The target was the ATP-binding protein of an ABC transporter from Actinomycetes. Its site combined helical and loop surfaces with a short strand, mixing nonpolar side chains with exposed backbone and positive charges.

Target sequence: MTAILEARALGKRYGRKEALSDCTLSVPAGRVVGLVGPNGAGKSTLLQLACGLIGPSSGSIEVLGGRPASGPGQLAKVGFVAQDTPTYAGLSVADHLKLGARLNPGWDAAFAEGRIRRLGLDPAQKAGKLSGGQRAQVALTLAVAKRPELLMLDEPVAALDPLARREFLQSLMEFVAEEGSPSCSPRTWSPTWNGSATT

The starting binder was an 82-residue helical miniprotein: SKIKPALLMLFQHFGFSRSIEAFNKFMRELRRELEEDNEDDSEAAEEIFERFLREELKNMSPEDRDEVIRLFMKMFREARRQ

Structure prediction before any mutation:
């Protein structure tokens, strides 16, 4: 199977509201894919279905060849950067790294700690004292450090000022380029964000 | 109301939950507690979350488990504030 995410006539309803309607798509492994569409087209709903936080109303979705969130093995292979809560304000940067290391079998501590140093962040600093751009960088670091096979991002730069947005996208592109090395199999792919820029 | 986005990131960001069924059961219990009772809602919701964590982390060493639970309870209380 070459598809890392596959949706077939996927639908999700909340009462009478169709949050996602008749979504059919296939995302190959080892590719960067952007989801584009009008607001309300169900992009966040698709990501929640792919993460397994909600179940479909109709149709089906497979991630990594199985049902989303089918067990801890699959959950370890999926990284997700949410739009609204990228870090936990009352926890220090080091606390985030500790949680990552304790909860993820494939955690790359050297990468995570090195990334925090290169960002110039104090590990003892509470995430709530960081700028929004710094918090987004911490969240990206955590998501990559668990070494997922699928990385999903839900509008990760929507609330960032232009400089912080640029820096985040540069970091993301560096991680994508590292995974695209000629000697590597695809392991992480596809940030998803709708690309709409704020003025 | 801001609990679900915070918990969404927790389960996918840290690879925490064992199954969608266990997570969905926990979310139904938590949502009911947050919307039904006012006087002891915070304590009941915290008890539900801590019980969920102890089951999910039962295979960790007790020292590591207690430290992780402490951090998650701090995170949970802050997420409930707004």

All structures were computer models, and every effect on binding was a prediction drawn from them, not a measurement. Each round altered the parent sequence, the best design up to that point.

As a result of Q12A/E67K, much predicted affinity was lost. The binder's Q12 had rested against target F80, and its E67 had formed a salt bridge with target K98. The variant could not be placed reliably. Setting lysine opposite lysine was a plausible cause, though shortening residue 12 may have contributed.

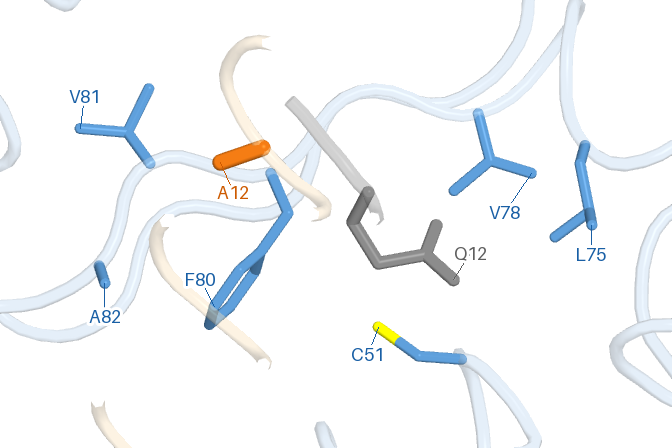
Q12A beside target C51, L75, V78 and F80, with the old side chain gray, the new one orange and target residues blue. Only one of the repeated predictions is pictured each time, with dashes for its possible hydrogen bonds; the text follows the consensus of the predictions, so the two can differ.

In the second round the binder was altered by V68Y/E78M, and its modelled grip loosened greatly. V68 had nestled against target L99 and R102, while E78 hydrogen-bonded to the backbone of target G90. No dependable binding geometry emerged. Tyrosine may have crowded the valine's space, and methionine could not replace the carboxylate's bond.

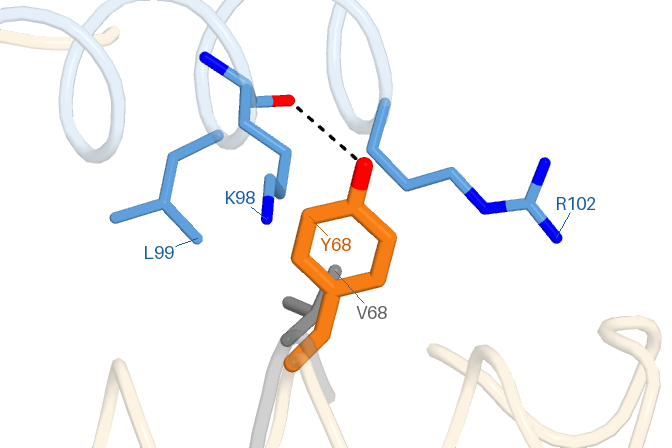
V68Y with target K98, L99 and R102.

E21D rendered the binder neither more nor less potent in the prediction. The shorter acid in helix 2 lost its salt bridge to target R67, while binder F11 gained contact with target L75. The bridge was apparently dispensable or compensated for.

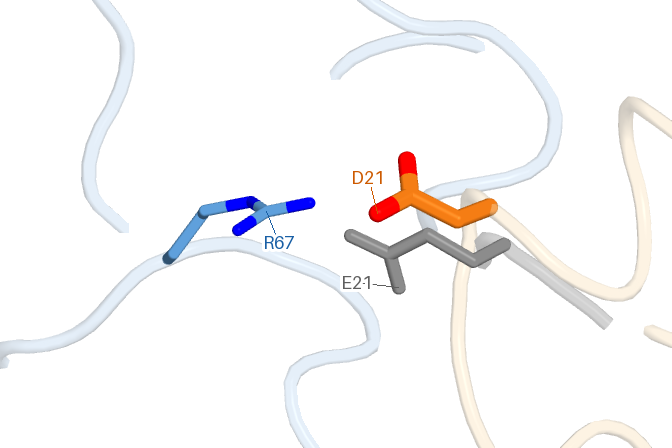
E21D with target R67.

The H13L/F14L variant was predicted to bind about as well as the parent sequence. In helix 1, H13 had touched target A139 and L142, and F14 had lain among target Y88, L99, G100, L103 and L142. The binder shifted: L13 reached target L99 and N104, while L14 made only glancing contacts. New interactions of binder G15 and F16 with target L103 may have offset the loss.

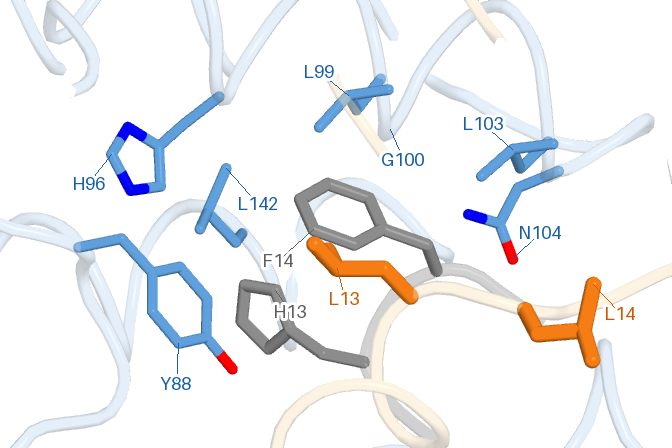
H13L/F14L with target Y88, L99, L103, N104 and L142.

Predicted binding under L10F/R18Y was improved, and this variant became the parent sequence. L10 had offered a backbone hydrogen bond to target Y88, whereas F10 lay against both Y88 and L99. Loop residue 18 went from grazing the target to having no lasting contact, and binder F14 moved toward target H96. Added nonpolar contact at position 10 was the likelier, though unisolated, explanation.

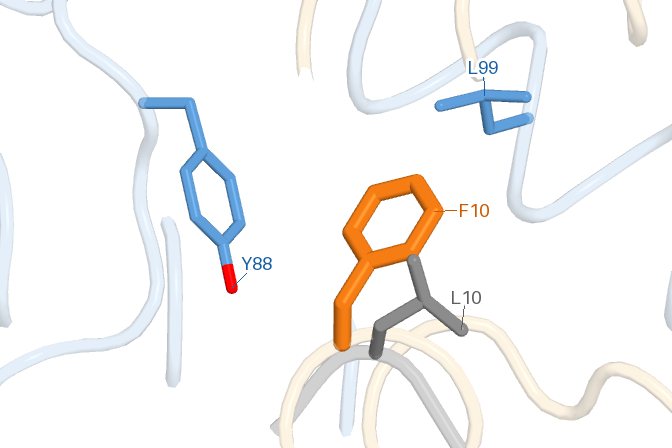
L10F with target Y88 and L99.

Against this new parent sequence, F14Y/E78M was computed to bind more weakly. Y14 kept the phenylalanine's contacts and added a hydrogen bond to target H96. M78 merely touched target G90, where the glutamate had hydrogen-bonded, and binder F72 lost contact with target L99.

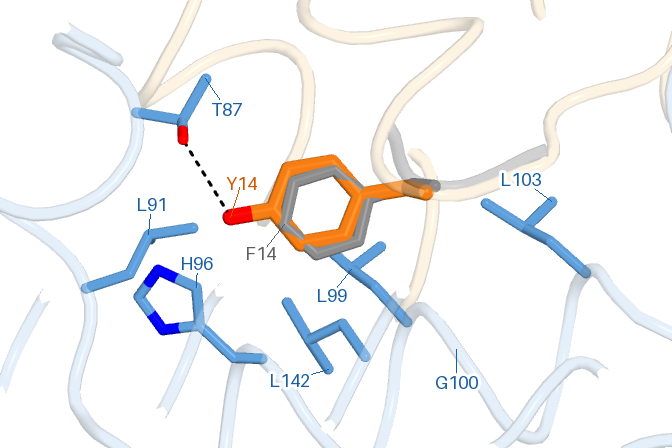
F14Y with target H96, L99, L103 and L142.

With F14Y alone, predicted affinity was also lost, so this change needed no help from E78M to do harm. The bond to target H96 formed again, and binder F72 again left target L99. The new bond perhaps failed to repay the cost of stripping water from a hydroxyl in nonpolar surroundings.

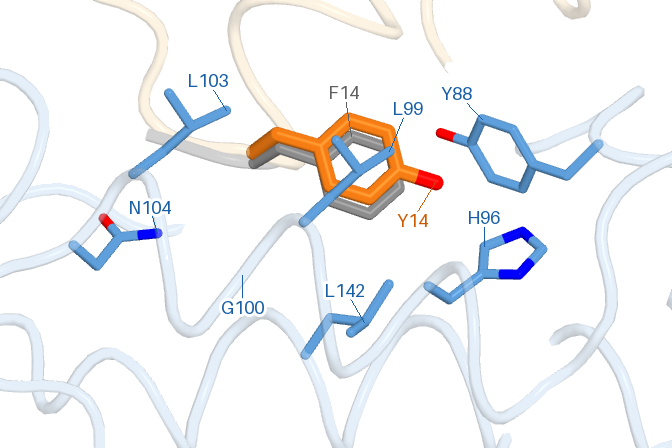
F14Y with target Y88, H96, L99 and L142.

The binder was next altered by F72M, which tightened its modelled grip and was retained. In helix 4, F72 had pressed against target L99 and L103, yet M72 only brushed L99, and binder V68 lost contact with that leucine. The contacts did not explain the gain.

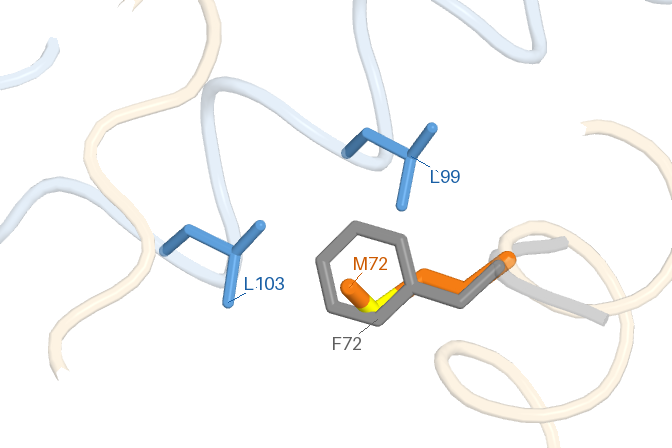
F72M with target L99 and L103.

Q12L/E67Q rendered the binder less potent in the prediction. L12 found nonpolar neighbors in target C51, L75, V78 and F80, but could not make the glutamine's hydrogen bond to the V78 backbone. Q67 lacked the charge to pair with target K98. Either missing polar interaction could have been responsible.

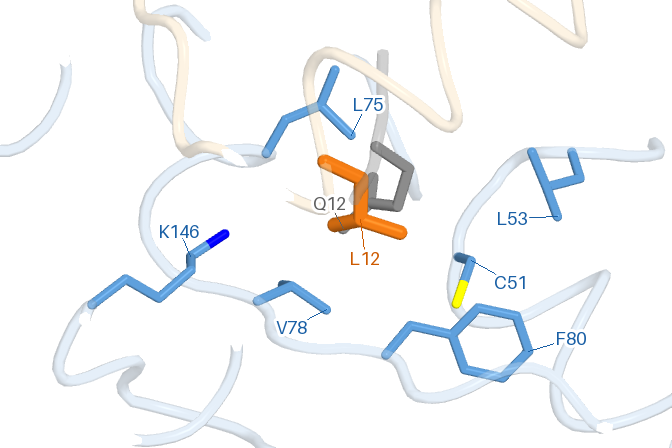
Q12L with target C51, L75, V78 and F80.

The S17V/D64Y variant was predicted to be a far worse binder than the parent sequence. Loop residue 17 exchanged contact with target P72 for L75. Y64 still lay against target R102 but lacked the aspartate's salt bridge, and binder M9 lost contact with target L53 and A82. The paired changes left the cause unresolved.

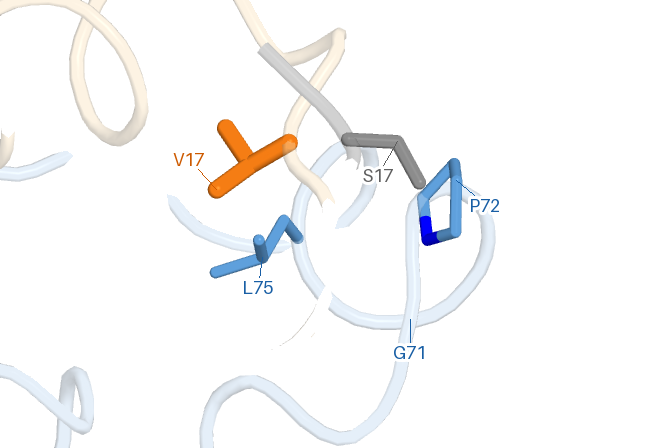
S17V with target G71, P72 and L75.

Under H13L/I20E, computed binding was improved, and both changes were carried forward. Residue 13 gave up a hydrogen bond to the backbone of target F80 and contact with A139, settling against Y88 and L142, which suited a leucine. E20 formed a salt bridge with target R67, where isoleucine had made no persistent contact. Since H13L had earlier been neutral alongside F14L, its own share was uncertain.

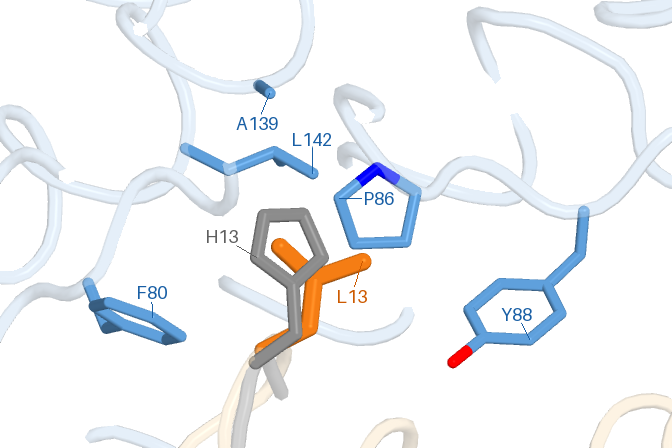
H13L with target F80, P86, Y88, A139 and L142.

Compared with that design, P5L/F10M was predicted to bind more tightly, and it became the parent sequence. L5 reached target L53, which the proline had not engaged. M10 stayed against target Y88 but gave up the backbone bond to it and the contact with L99, which binder V68 and M75 now touched. A flexible methionine may have let helix 4 settle closer.

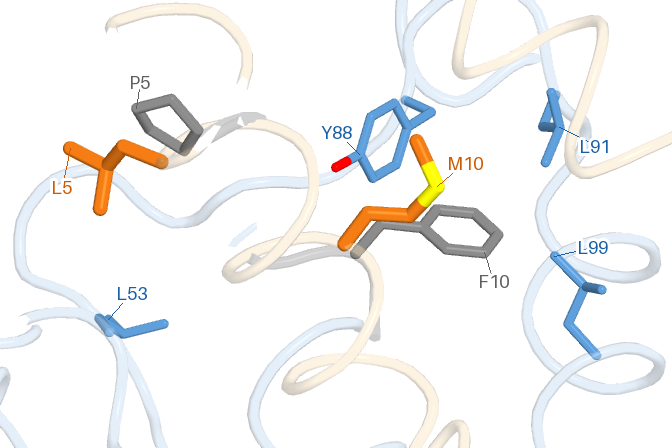
P5L/F10M with target L53, Y88, L91 and L99.

As a result of S17G/D40E, predicted affinity was lost. S17 had by now been hydrogen-bonding to the backbone of target G73, whereas glycine barely reached target P72 and L75. Residue 40, in helix 3, had no stable target contact in either form, making the lost bond or a looser loop the more probable cause.

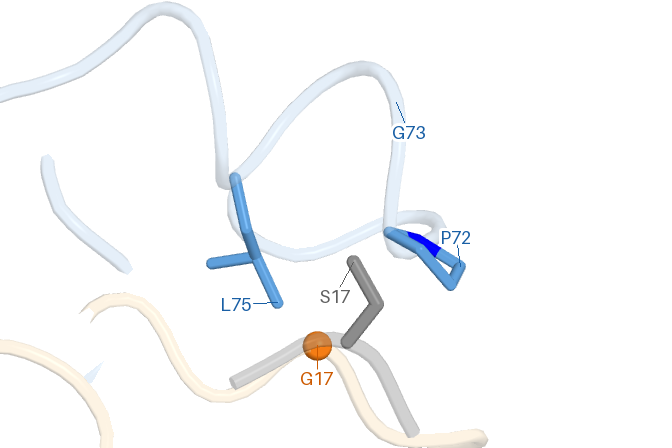
S17G with target P72, G73 and L75.

The binder was then altered by M75A/A79I; its modelled grip tightened, and both changes were kept. Of the methionine's contacts with target Y88, L91 and L99, A75 retained only Y88, while I79, a helical turn away, newly reached that ring. Binder L13 and F14 regained target A139 and L142, respectively. Moving bulk along helix 4 seemed to seat helix 1 better too.

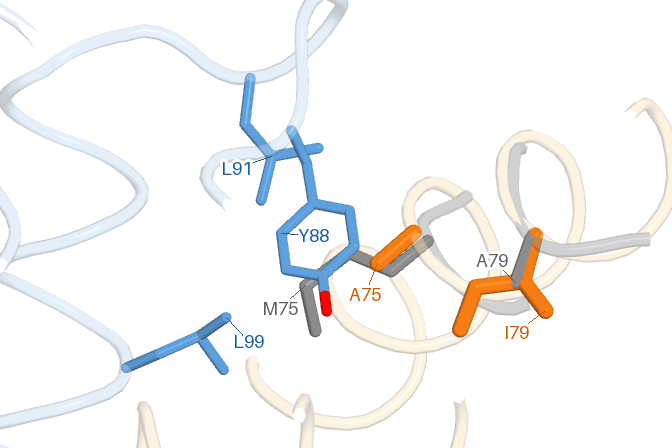
M75A/A79I with target Y88, L91 and L99.

A6L/L71H rendered the binder far less potent in the prediction, with no trustworthy placement on the target. A6 had only skirted target Y88, but L71 had fitted against target D95, K98 and L99. Polar histidine may have suited that spot poorly, or the larger residue 6 may have clashed.

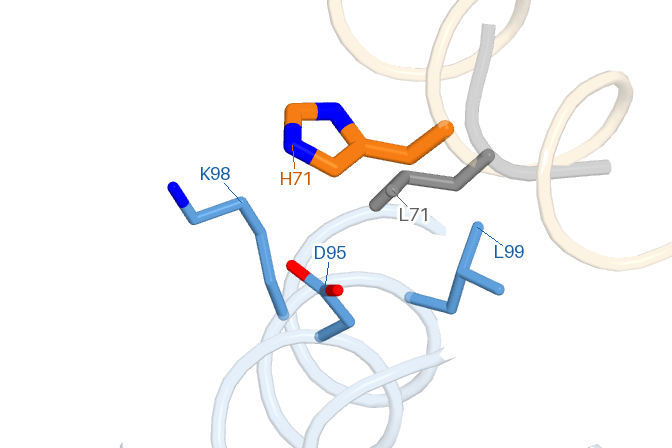
L71H, superimposed on the parent sequence's pose, with target D95, K98 and L99.

The E78R/I79V variant was computed to be a much worse binder than the parent sequence. E78 had touched target Y88 and hydrogen-bonded to the backbone of A89 and G90; arginine scarcely met G90. V79 still reached Y88, but several helix 1 contacts disappeared. Replacing a hydrogen-bond acceptor with a positively charged donor was probably the larger disturbance.

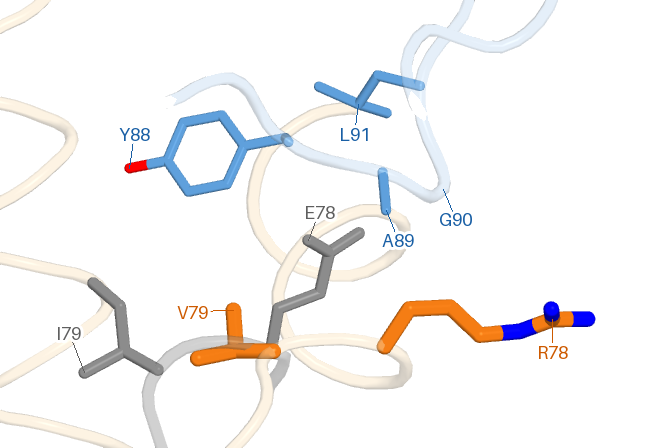
E78R/I79V with target Y88, A89, G90 and L91.

Predicted binding under Q12H/D64E was preserved, and the parent sequence stood. H12 hydrogen-bonded to the backbone of target C51 in place of V78, perhaps an even trade. E64 stayed against target R102 without the salt bridge, suggesting that this bridge was not essential.

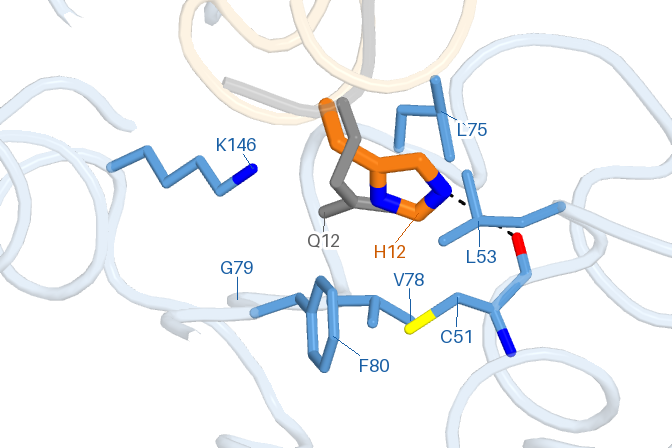
Q12H with target C51, L75, V78, F80 and K146.

The best design combined P5L/L10M/H13L/R18Y/I20E/F72M/M75A/A79I. Its interface was modelled with confidence, and it was predicted to bind far better than the starting binder.

Final sequence: SKIKLALLMMFQLFGFSYSEEAFNKFMRELRRELEEDNEDDSEAAEEIFERFLREELKNMSPEDRDEVIRLMMKAFREIRRQ

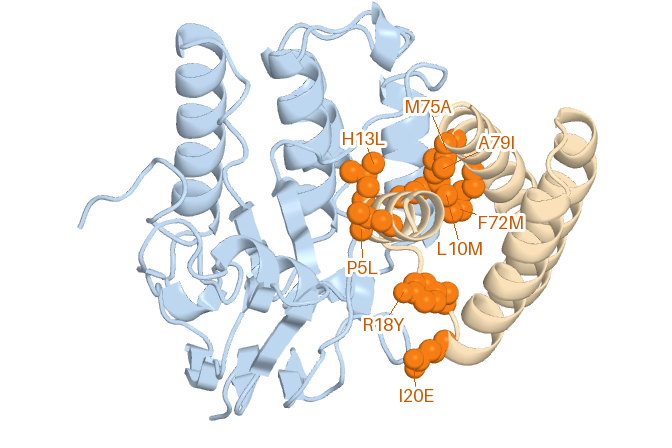
The final complex, with the target pale blue, the binder pale orange and side chains that differ from the start as orange spheres.

The predictions favored a nonpolar center, built from binder helices 1 and 4, around target Y88, L99 and L142. It comprised M10, L13 and F14 on one helix and V68, L71 and I79 on the other, with M9 alongside at target L53. More bulk was not always useful: methionine was preferred to phenylalanine at 72, and a small residue at 75 worked when paired with isoleucine at 79.

Around that center, the favored binder residues bonded to exposed target backbone: glutamine or histidine at 12, serine at 17 and glutamate at 78. Acids at 20, 64 and 67 faced the target's R67, R102 and K98. The clearest thing to avoid was tyrosine at 14. On the weaker evidence of paired changes, the predictions also argued against a positive charge at 67 or 78, tyrosine at 64 or 68, histidine at 71, and losing the polar side chains at 12 and 17.